Substitutions in a minibinder against ribonuclease VapC

The target is ribonuclease VapC from Halobacteria, or possibly one domain of it. Its binding site is mostly helical, with nonpolar side chains lying among arginines and a few acidic and polar residues.

The target sequence is: MIDLMASDEAAVAKLEELVADGKPLGISPLTATEVGTGLRDESAREAFDDVLVDVDVVPFDRDEALRAARIQRRLEADGQRIGVVDAMIAATALERDDAVVTRNVSEFRRVDGVRVTPY

The starting binder, 84 residues long, is: NENLRLKKIRYVDDGKYLVVAQAIENEDTGEIEFIGYVYDYKTKEIIFEFKFDVPVDEIDDEEIEDVVDFLLDVGEAYVKIINN

All structures and changes in binding described here are computed, not measured. Every substitution is in the binder, and each variant is built on the best design so far.

Binder F70, on the helix, rests against target F60, A68, A69, V84 and M88. Is F70->N harmful or helpful? Very harmful, by prediction. The binder can no longer be placed reliably on the target, probably because a small polar amide cannot replace a phenyl ring in this nonpolar pocket.

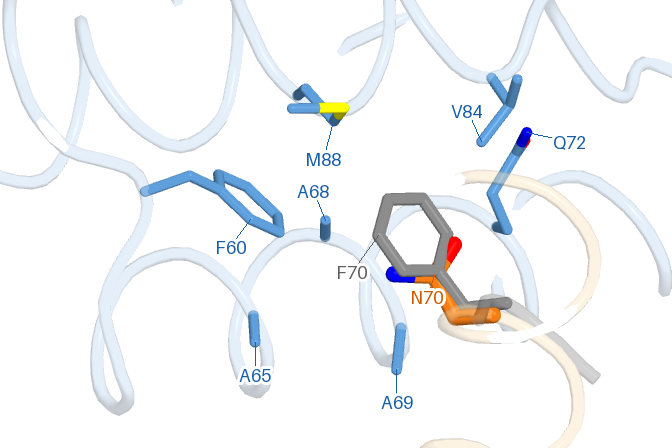
F70->N is shown with the old side chain in gray, the new one in orange and target residues, including F60, V84 and M88, in blue. Each close-up shows one of several predicted models, with close polar atoms joined by dashes; a bond that most other predictions lack is treated as absent in the text.

Binder E27, in a loop, has no lasting target contact, while E62, on the helix, forms a salt bridge with target R73. Is the variant with E27->L and E62->Q a poorer binder than the starting design? No, it is predicted to be a better one, and both substitutions are carried forward. L27 stays off the target and Q62 only grazes target R73. That salt bridge seems dispensable, but the contacts do not explain the gain.

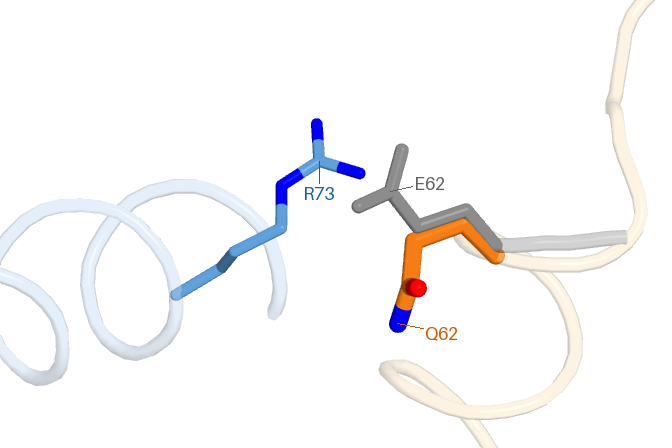
E62->Q is shown beside target R73.

Binder I59, in a loop, brushes target L66. Is binding preserved, improved or reduced following I59->K? Reduced, in the prediction. K59 finds no stable partner, although binder F52 now reaches target L66. A positive charge may be unwelcome so near the target's arginines.

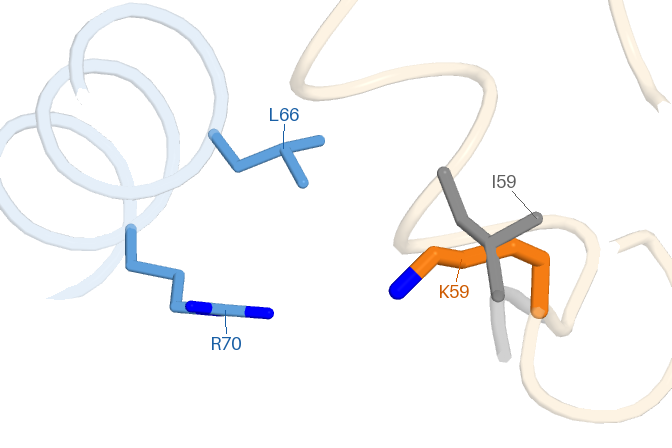
I59->K is shown with target L66 and R70.

Consider F50->L, K51->S, Q62->E and V74->S together. On the binder's fourth strand, F50 lies against target F60, D61 and A65, and K51 has no regular partner. On its helix, Q62 grazes target R73 and V74 meets target M88. Does the set raise, lower or preserve binding? It lowers predicted binding. L50 and S74 make only faint contact and binder F70 loses target A69, while binder E62 and E63 regain salt bridges to target R73 and R70, respectively. The lost nonpolar packing probably outweighs the restored charge pairs.

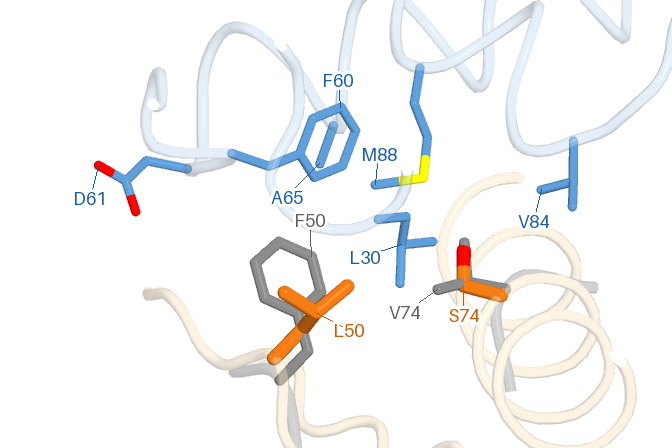
F50->L and V74->S are shown with target residues including F60, A65, V84 and M88.

Binder D66, on the helix, lies against target R73 and forms a salt bridge with it. Does the D66->Q variant bind less well than the best design so far? Yes, it is predicted to bind less well. Q66 keeps the contact but loses the bridge, and a new one between binder E58 and target R62 does not compensate. Both the missing charge and the longer side chain may matter.

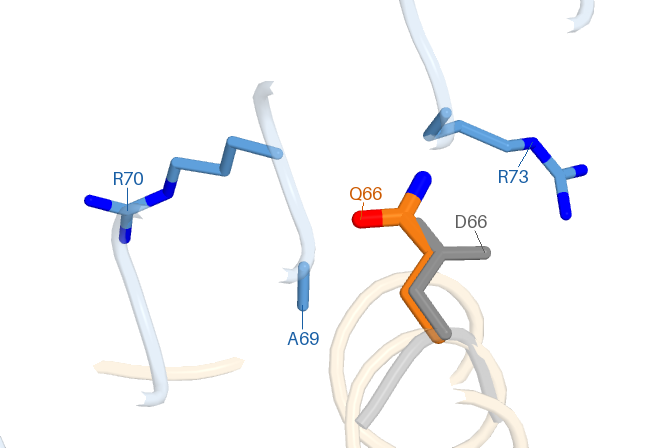
D66->Q is shown with target A69, R70 and R73.

Binder I59 brushes target L66, E63 grazes target R73, and Y78 lightly meets target L30 and T33, while D73 pairs with target R81 and rests on target V84. What do I59->W, E63->S, D73->A and Y78->F do to the interaction? They are predicted to loosen it greatly. No dependable binding arrangement emerges, so contacts cannot show whether the bulky loop tryptophan, the helix substitutions or their combination is responsible.

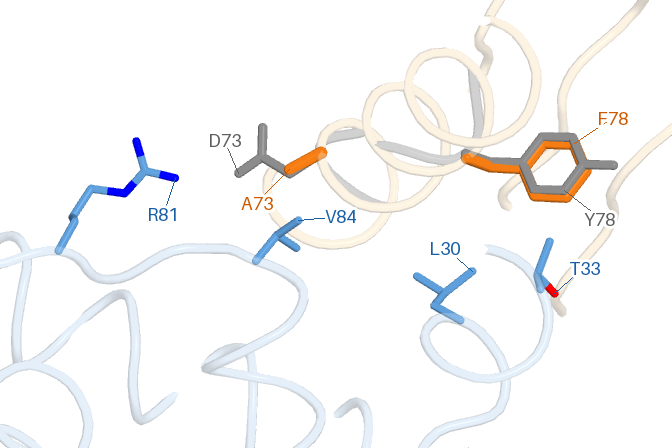
D73->A and Y78->F are shown with target L30, T33, R81 and V84.

Is D73->S, replacing only the helix aspartate that meets target R81 and V84, harmful or helpful? Neither, apparently: predicted binding is about the same, and D73 stays. S73 loses the salt bridge and scarcely reaches target V84, while binder F70 adds contacts with target Q72 and A87. The bridge may be worth little, or the extra packing may offset its loss.

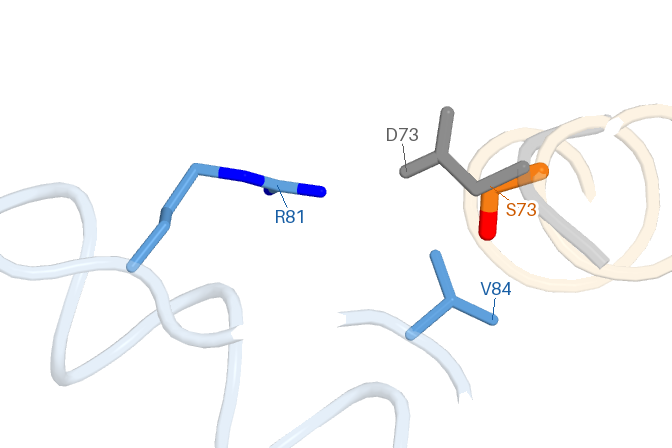
D73->S is shown with target R81 and V84.

Binder D53, on the fourth strand, just reaches target R62. Is the D53->T variant a poorer binder than the best design so far? No, it is modelled as roughly equivalent, and it is not adopted. T53 touches the arginine just as lightly, suggesting that a negative charge adds little at this peripheral position.

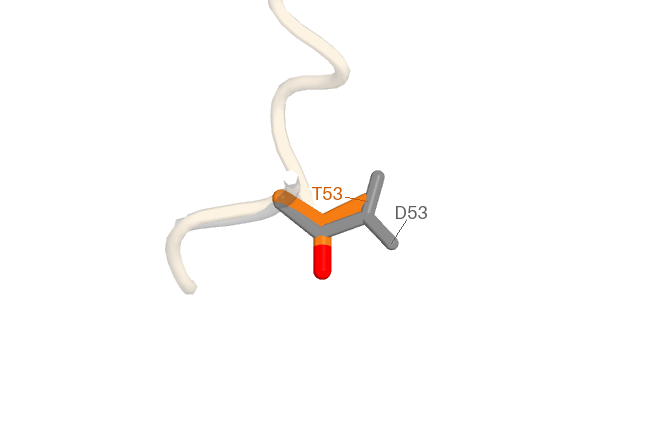
D53->T is shown with no target residue near enough to draw.

Binder K44, also on the fourth strand, makes no consistent contact with the target. Is binding preserved, improved or reduced following K44->D? Improved, by prediction, and the substitution is kept. D44 has no direct partner either, but binder E63 forms a salt bridge with target R70. The charge reversal may act at a distance or through the binder's own fold, and the contacts leave this open.

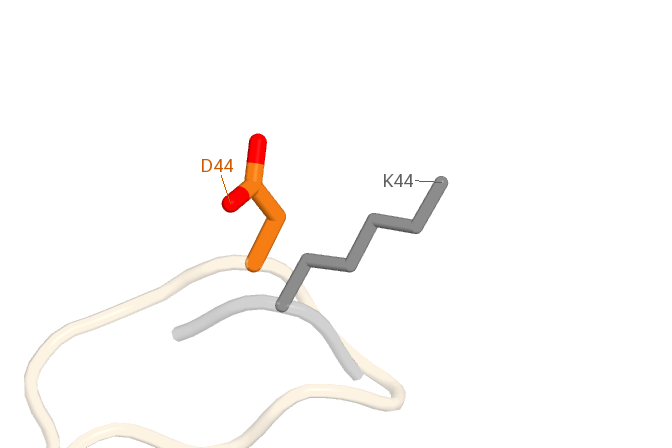
K44->D is shown with no target residue close enough to appear.

Consider F70->W, at the helix position that fits among target F60, A68, A69, V84 and M88. Does it raise, lower or preserve binding? It sharply lowers predicted binding, and the binder's position becomes uncertain. Since asparagine also fares badly, the pocket seems to select for shape as well as nonpolar character, with the double ring of tryptophan probably too large.

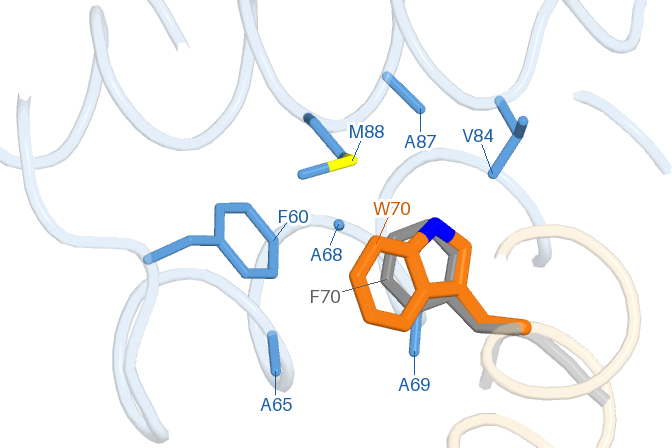
F70->W is shown with target residues including F60, A69, V84 and M88.

Binder A77, on the helix, only skims target V84 and V85. Does the A77->E variant bind less well than the best design so far? No, it is expected to bind about as well, and this variant is set aside. E77 lies more fully against both valines. The benefit of its longer side chain may be cancelled by the cost of placing a charge beside nonpolar groups.

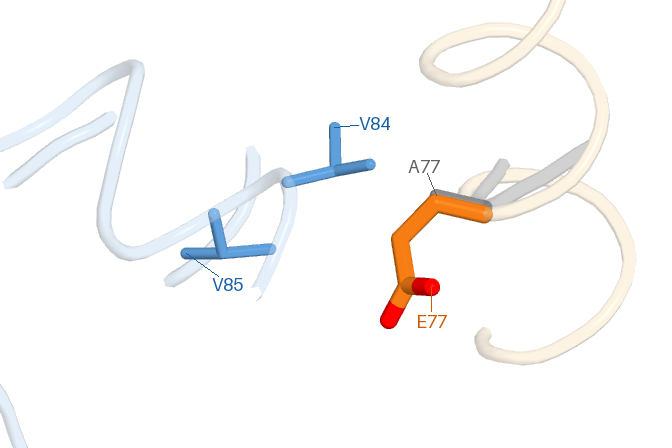
A77->E is shown with target V84 and V85.

Binder F50 covers target F60, D61 and A65, F70 fills the nonpolar pocket, D73 pairs with target R81, and A77 skims target V84 and V85. What do F50->L, F70->R, D73->N and A77->L do to the interaction? They loosen it severely in the prediction, leaving no trustworthy arrangement of the complex. Putting a charged arginine at the pocket is a plausible cause, though its effect is not isolated.

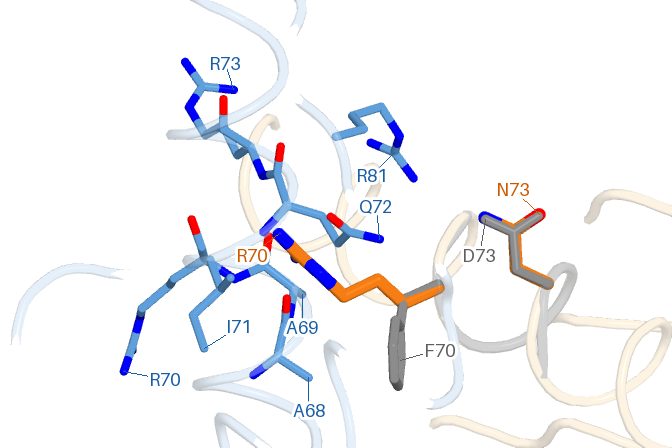
F70->R and D73->N are shown on the earlier design's pose, near target residues including A69, Q72, R73 and R81.

Binder E33 and G36, on the third strand, have no lasting target contacts. A77 skims target V84 and V85, and N84, at the binder's end, brushes target S7 and G38. Is the combination of E33->H, G36->A, A77->E and N84->Q harmful or helpful? Helpful, by prediction, and all four are carried forward. H33 and A36 remain off the interface, E77 rests on the valines, and Q84 hydrogen bonds to target T37 and the backbone of target E34. Glutamine's extra reach may help, as may a strand stiffened by replacing glycine. A77->E alone makes little difference, but the other effects cannot be separated.

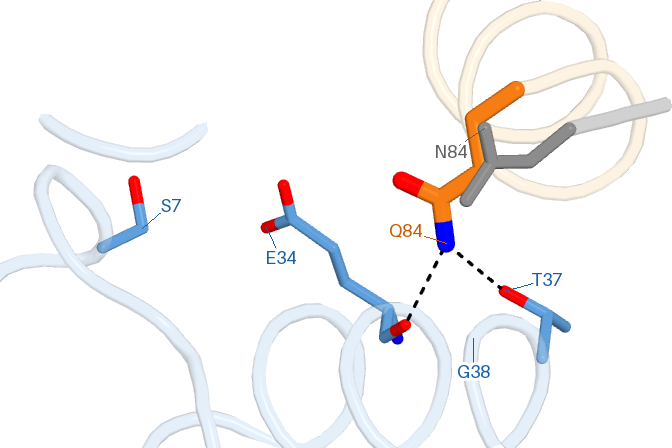
N84->Q is shown with target S7, E34, T37 and G38.

Binder F50 lies on target F60, D61 and A65, and binder F70 occupies the neighbouring pocket. Is the variant with F50->Y and F70->Y a poorer binder than the best design so far? Yes, it is predicted to be poorer. Y50 hydrogen bonds to the backbone of target F60 and D61 but loses target A65. Y70 stays in the pocket and hydrogen bonds to the backbone of target V84 and M88. These bonds may not repay the cost of stripping water from the added hydroxyls.

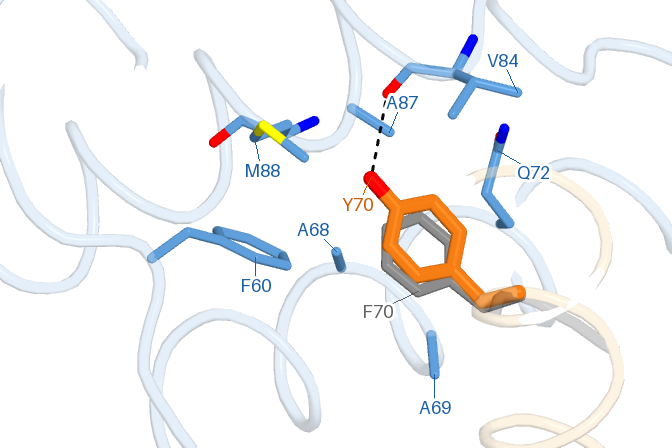
F70->Y is shown with target residues including F60, Q72, V84 and M88.

Binder F50 again starts on target F60, D61 and A65. Along the helix, D73 meets target R81 and V84, E77 rests on target V84 and V85, and I82 grazes target T37. Is binding preserved, improved or reduced following F50->W, D73->Q, E77->K and I82->N? Greatly reduced, as computed. W50 gains a hydrogen bond to the backbone of target F60 and K77 a salt bridge to target E34, while Q73 loses target R81 and N82 has no stable partner. Tryptophan may fit awkwardly, but the contacts do not account for so large a drop.

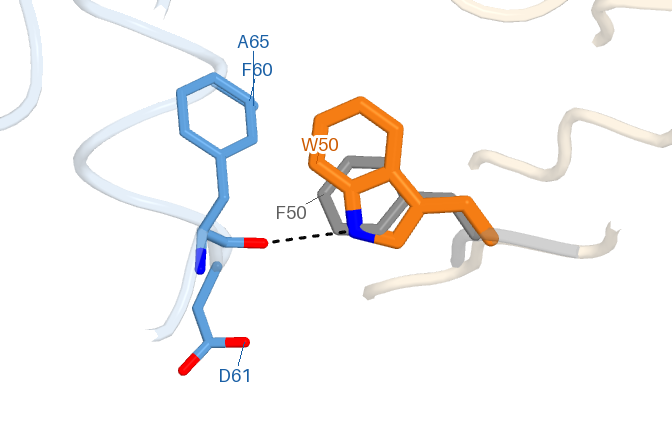
F50->W is shown with target F60, D61 and A65.

Consider D66->E, which lengthens the helix residue paired with target R73 by one carbon. Does it raise, lower or preserve binding? It lowers predicted binding by a wide margin. E66 retains both the packing and the salt bridge, so the contacts offer no explanation. Because the similarly long glutamine also does worse, the short reach of aspartate may be what suits this spot.

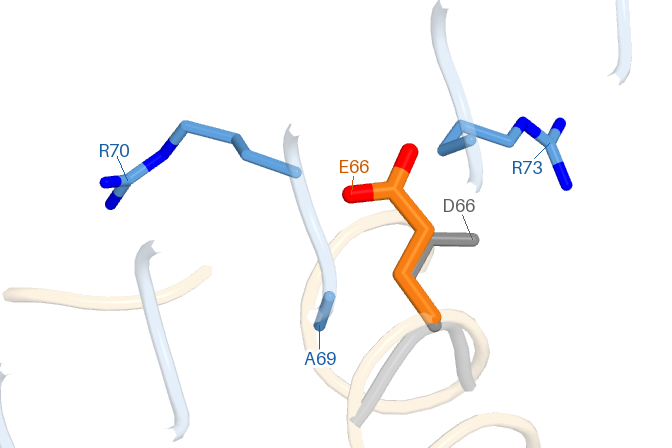
D66->E is shown with target A69, R70 and R73.

Binder F52, on the fourth strand, presses against target R62 and A65. On the helix, F70 fills the pocket, D73 pairs with target R81, and I81 contacts target L30, T33 and E34. Does the variant with F52->W, F70->L, D73->N and I81->N bind less well than the best design so far? Yes, far less well by prediction, with no reliable placement on the target. Altering nonpolar anchors across the interface probably removes too much close packing at once.

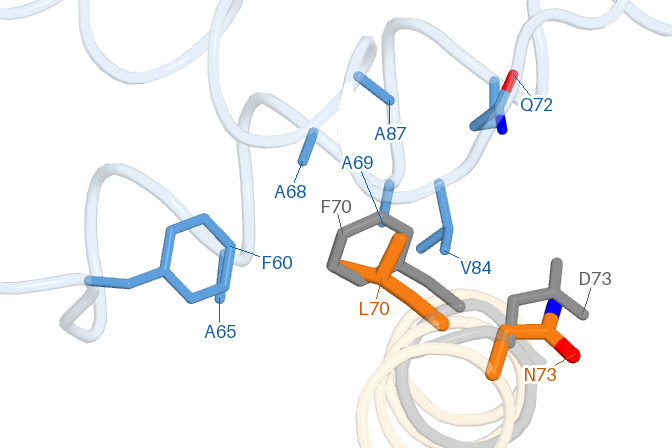
F70->L and D73->N are shown with target residues including F60, A69, Q72 and V84.

Neither binder N3, on the first strand, nor binder D13, in a loop, touches the target consistently. What do N3->K and D13->Y do to the interaction? They are predicted to loosen it. Both new residues also stay off the target, and binder F70 gains contact with target Q72. This does not explain the loss, which may arise from the binder's fold or overall charge.

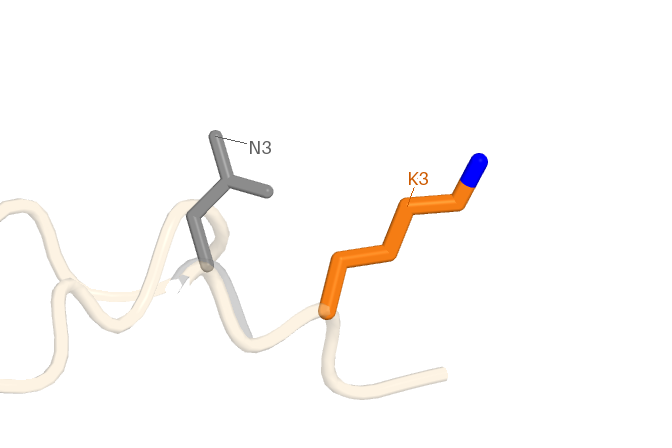
N3->K is shown with the old binder laid onto the new pose and no target residue near enough to draw.

The best design overall carries E27->L, E33->H, G36->A, K44->D, E62->Q, A77->E and N84->Q. It is predicted to bind far better than the starting design, and its interface is modelled with confidence.

Its sequence is: NENLRLKKIRYVDDGKYLVVAQAIENLDTGEIHFIAYVYDYKTDEIIFEFKFDVPVDEIDDQEIEDVVDFLLDVGEEYVKIINQ

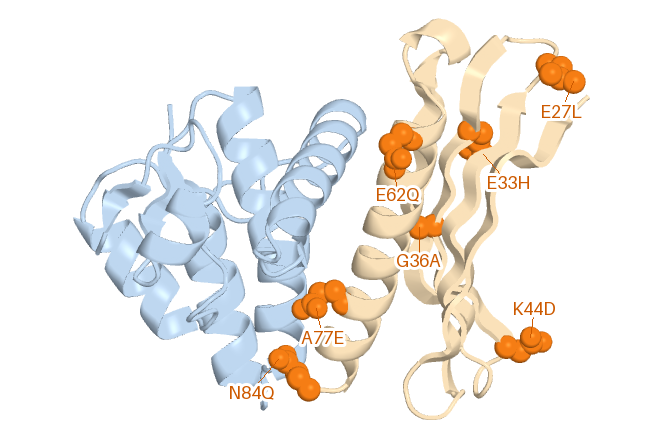
The final complex is shown with the target in pale blue, the binder in pale orange and the side chains that differ from the start as orange spheres.

What does this target want from a binder? The predictions favor phenylalanine at binder position 70, in the pocket formed by target F60, A68, A69, V84 and M88, and aspartate at position 66, paired with target R73. They also favor keeping binder F50, F52 and V54 as a nonpolar strip along target F60, D61, R62, A65 and L66, and binder I81 against target L30, T33 and E34. That advice is less certain, because V54 is never varied and the others change only in combinations.

At the edges, the favored binder has glutamines at 62 and 84, both introduced alongside other substitutions, and an aspartate at 44, away from the interface. Position 73 tolerates serine, and position 77 takes alanine or glutamate. The predictions argue against a small polar or bulkier residue at 70, a longer side chain at 66, lysine at 59, and giving up a close nonpolar fit for extra hydrogen bonds or salt bridges.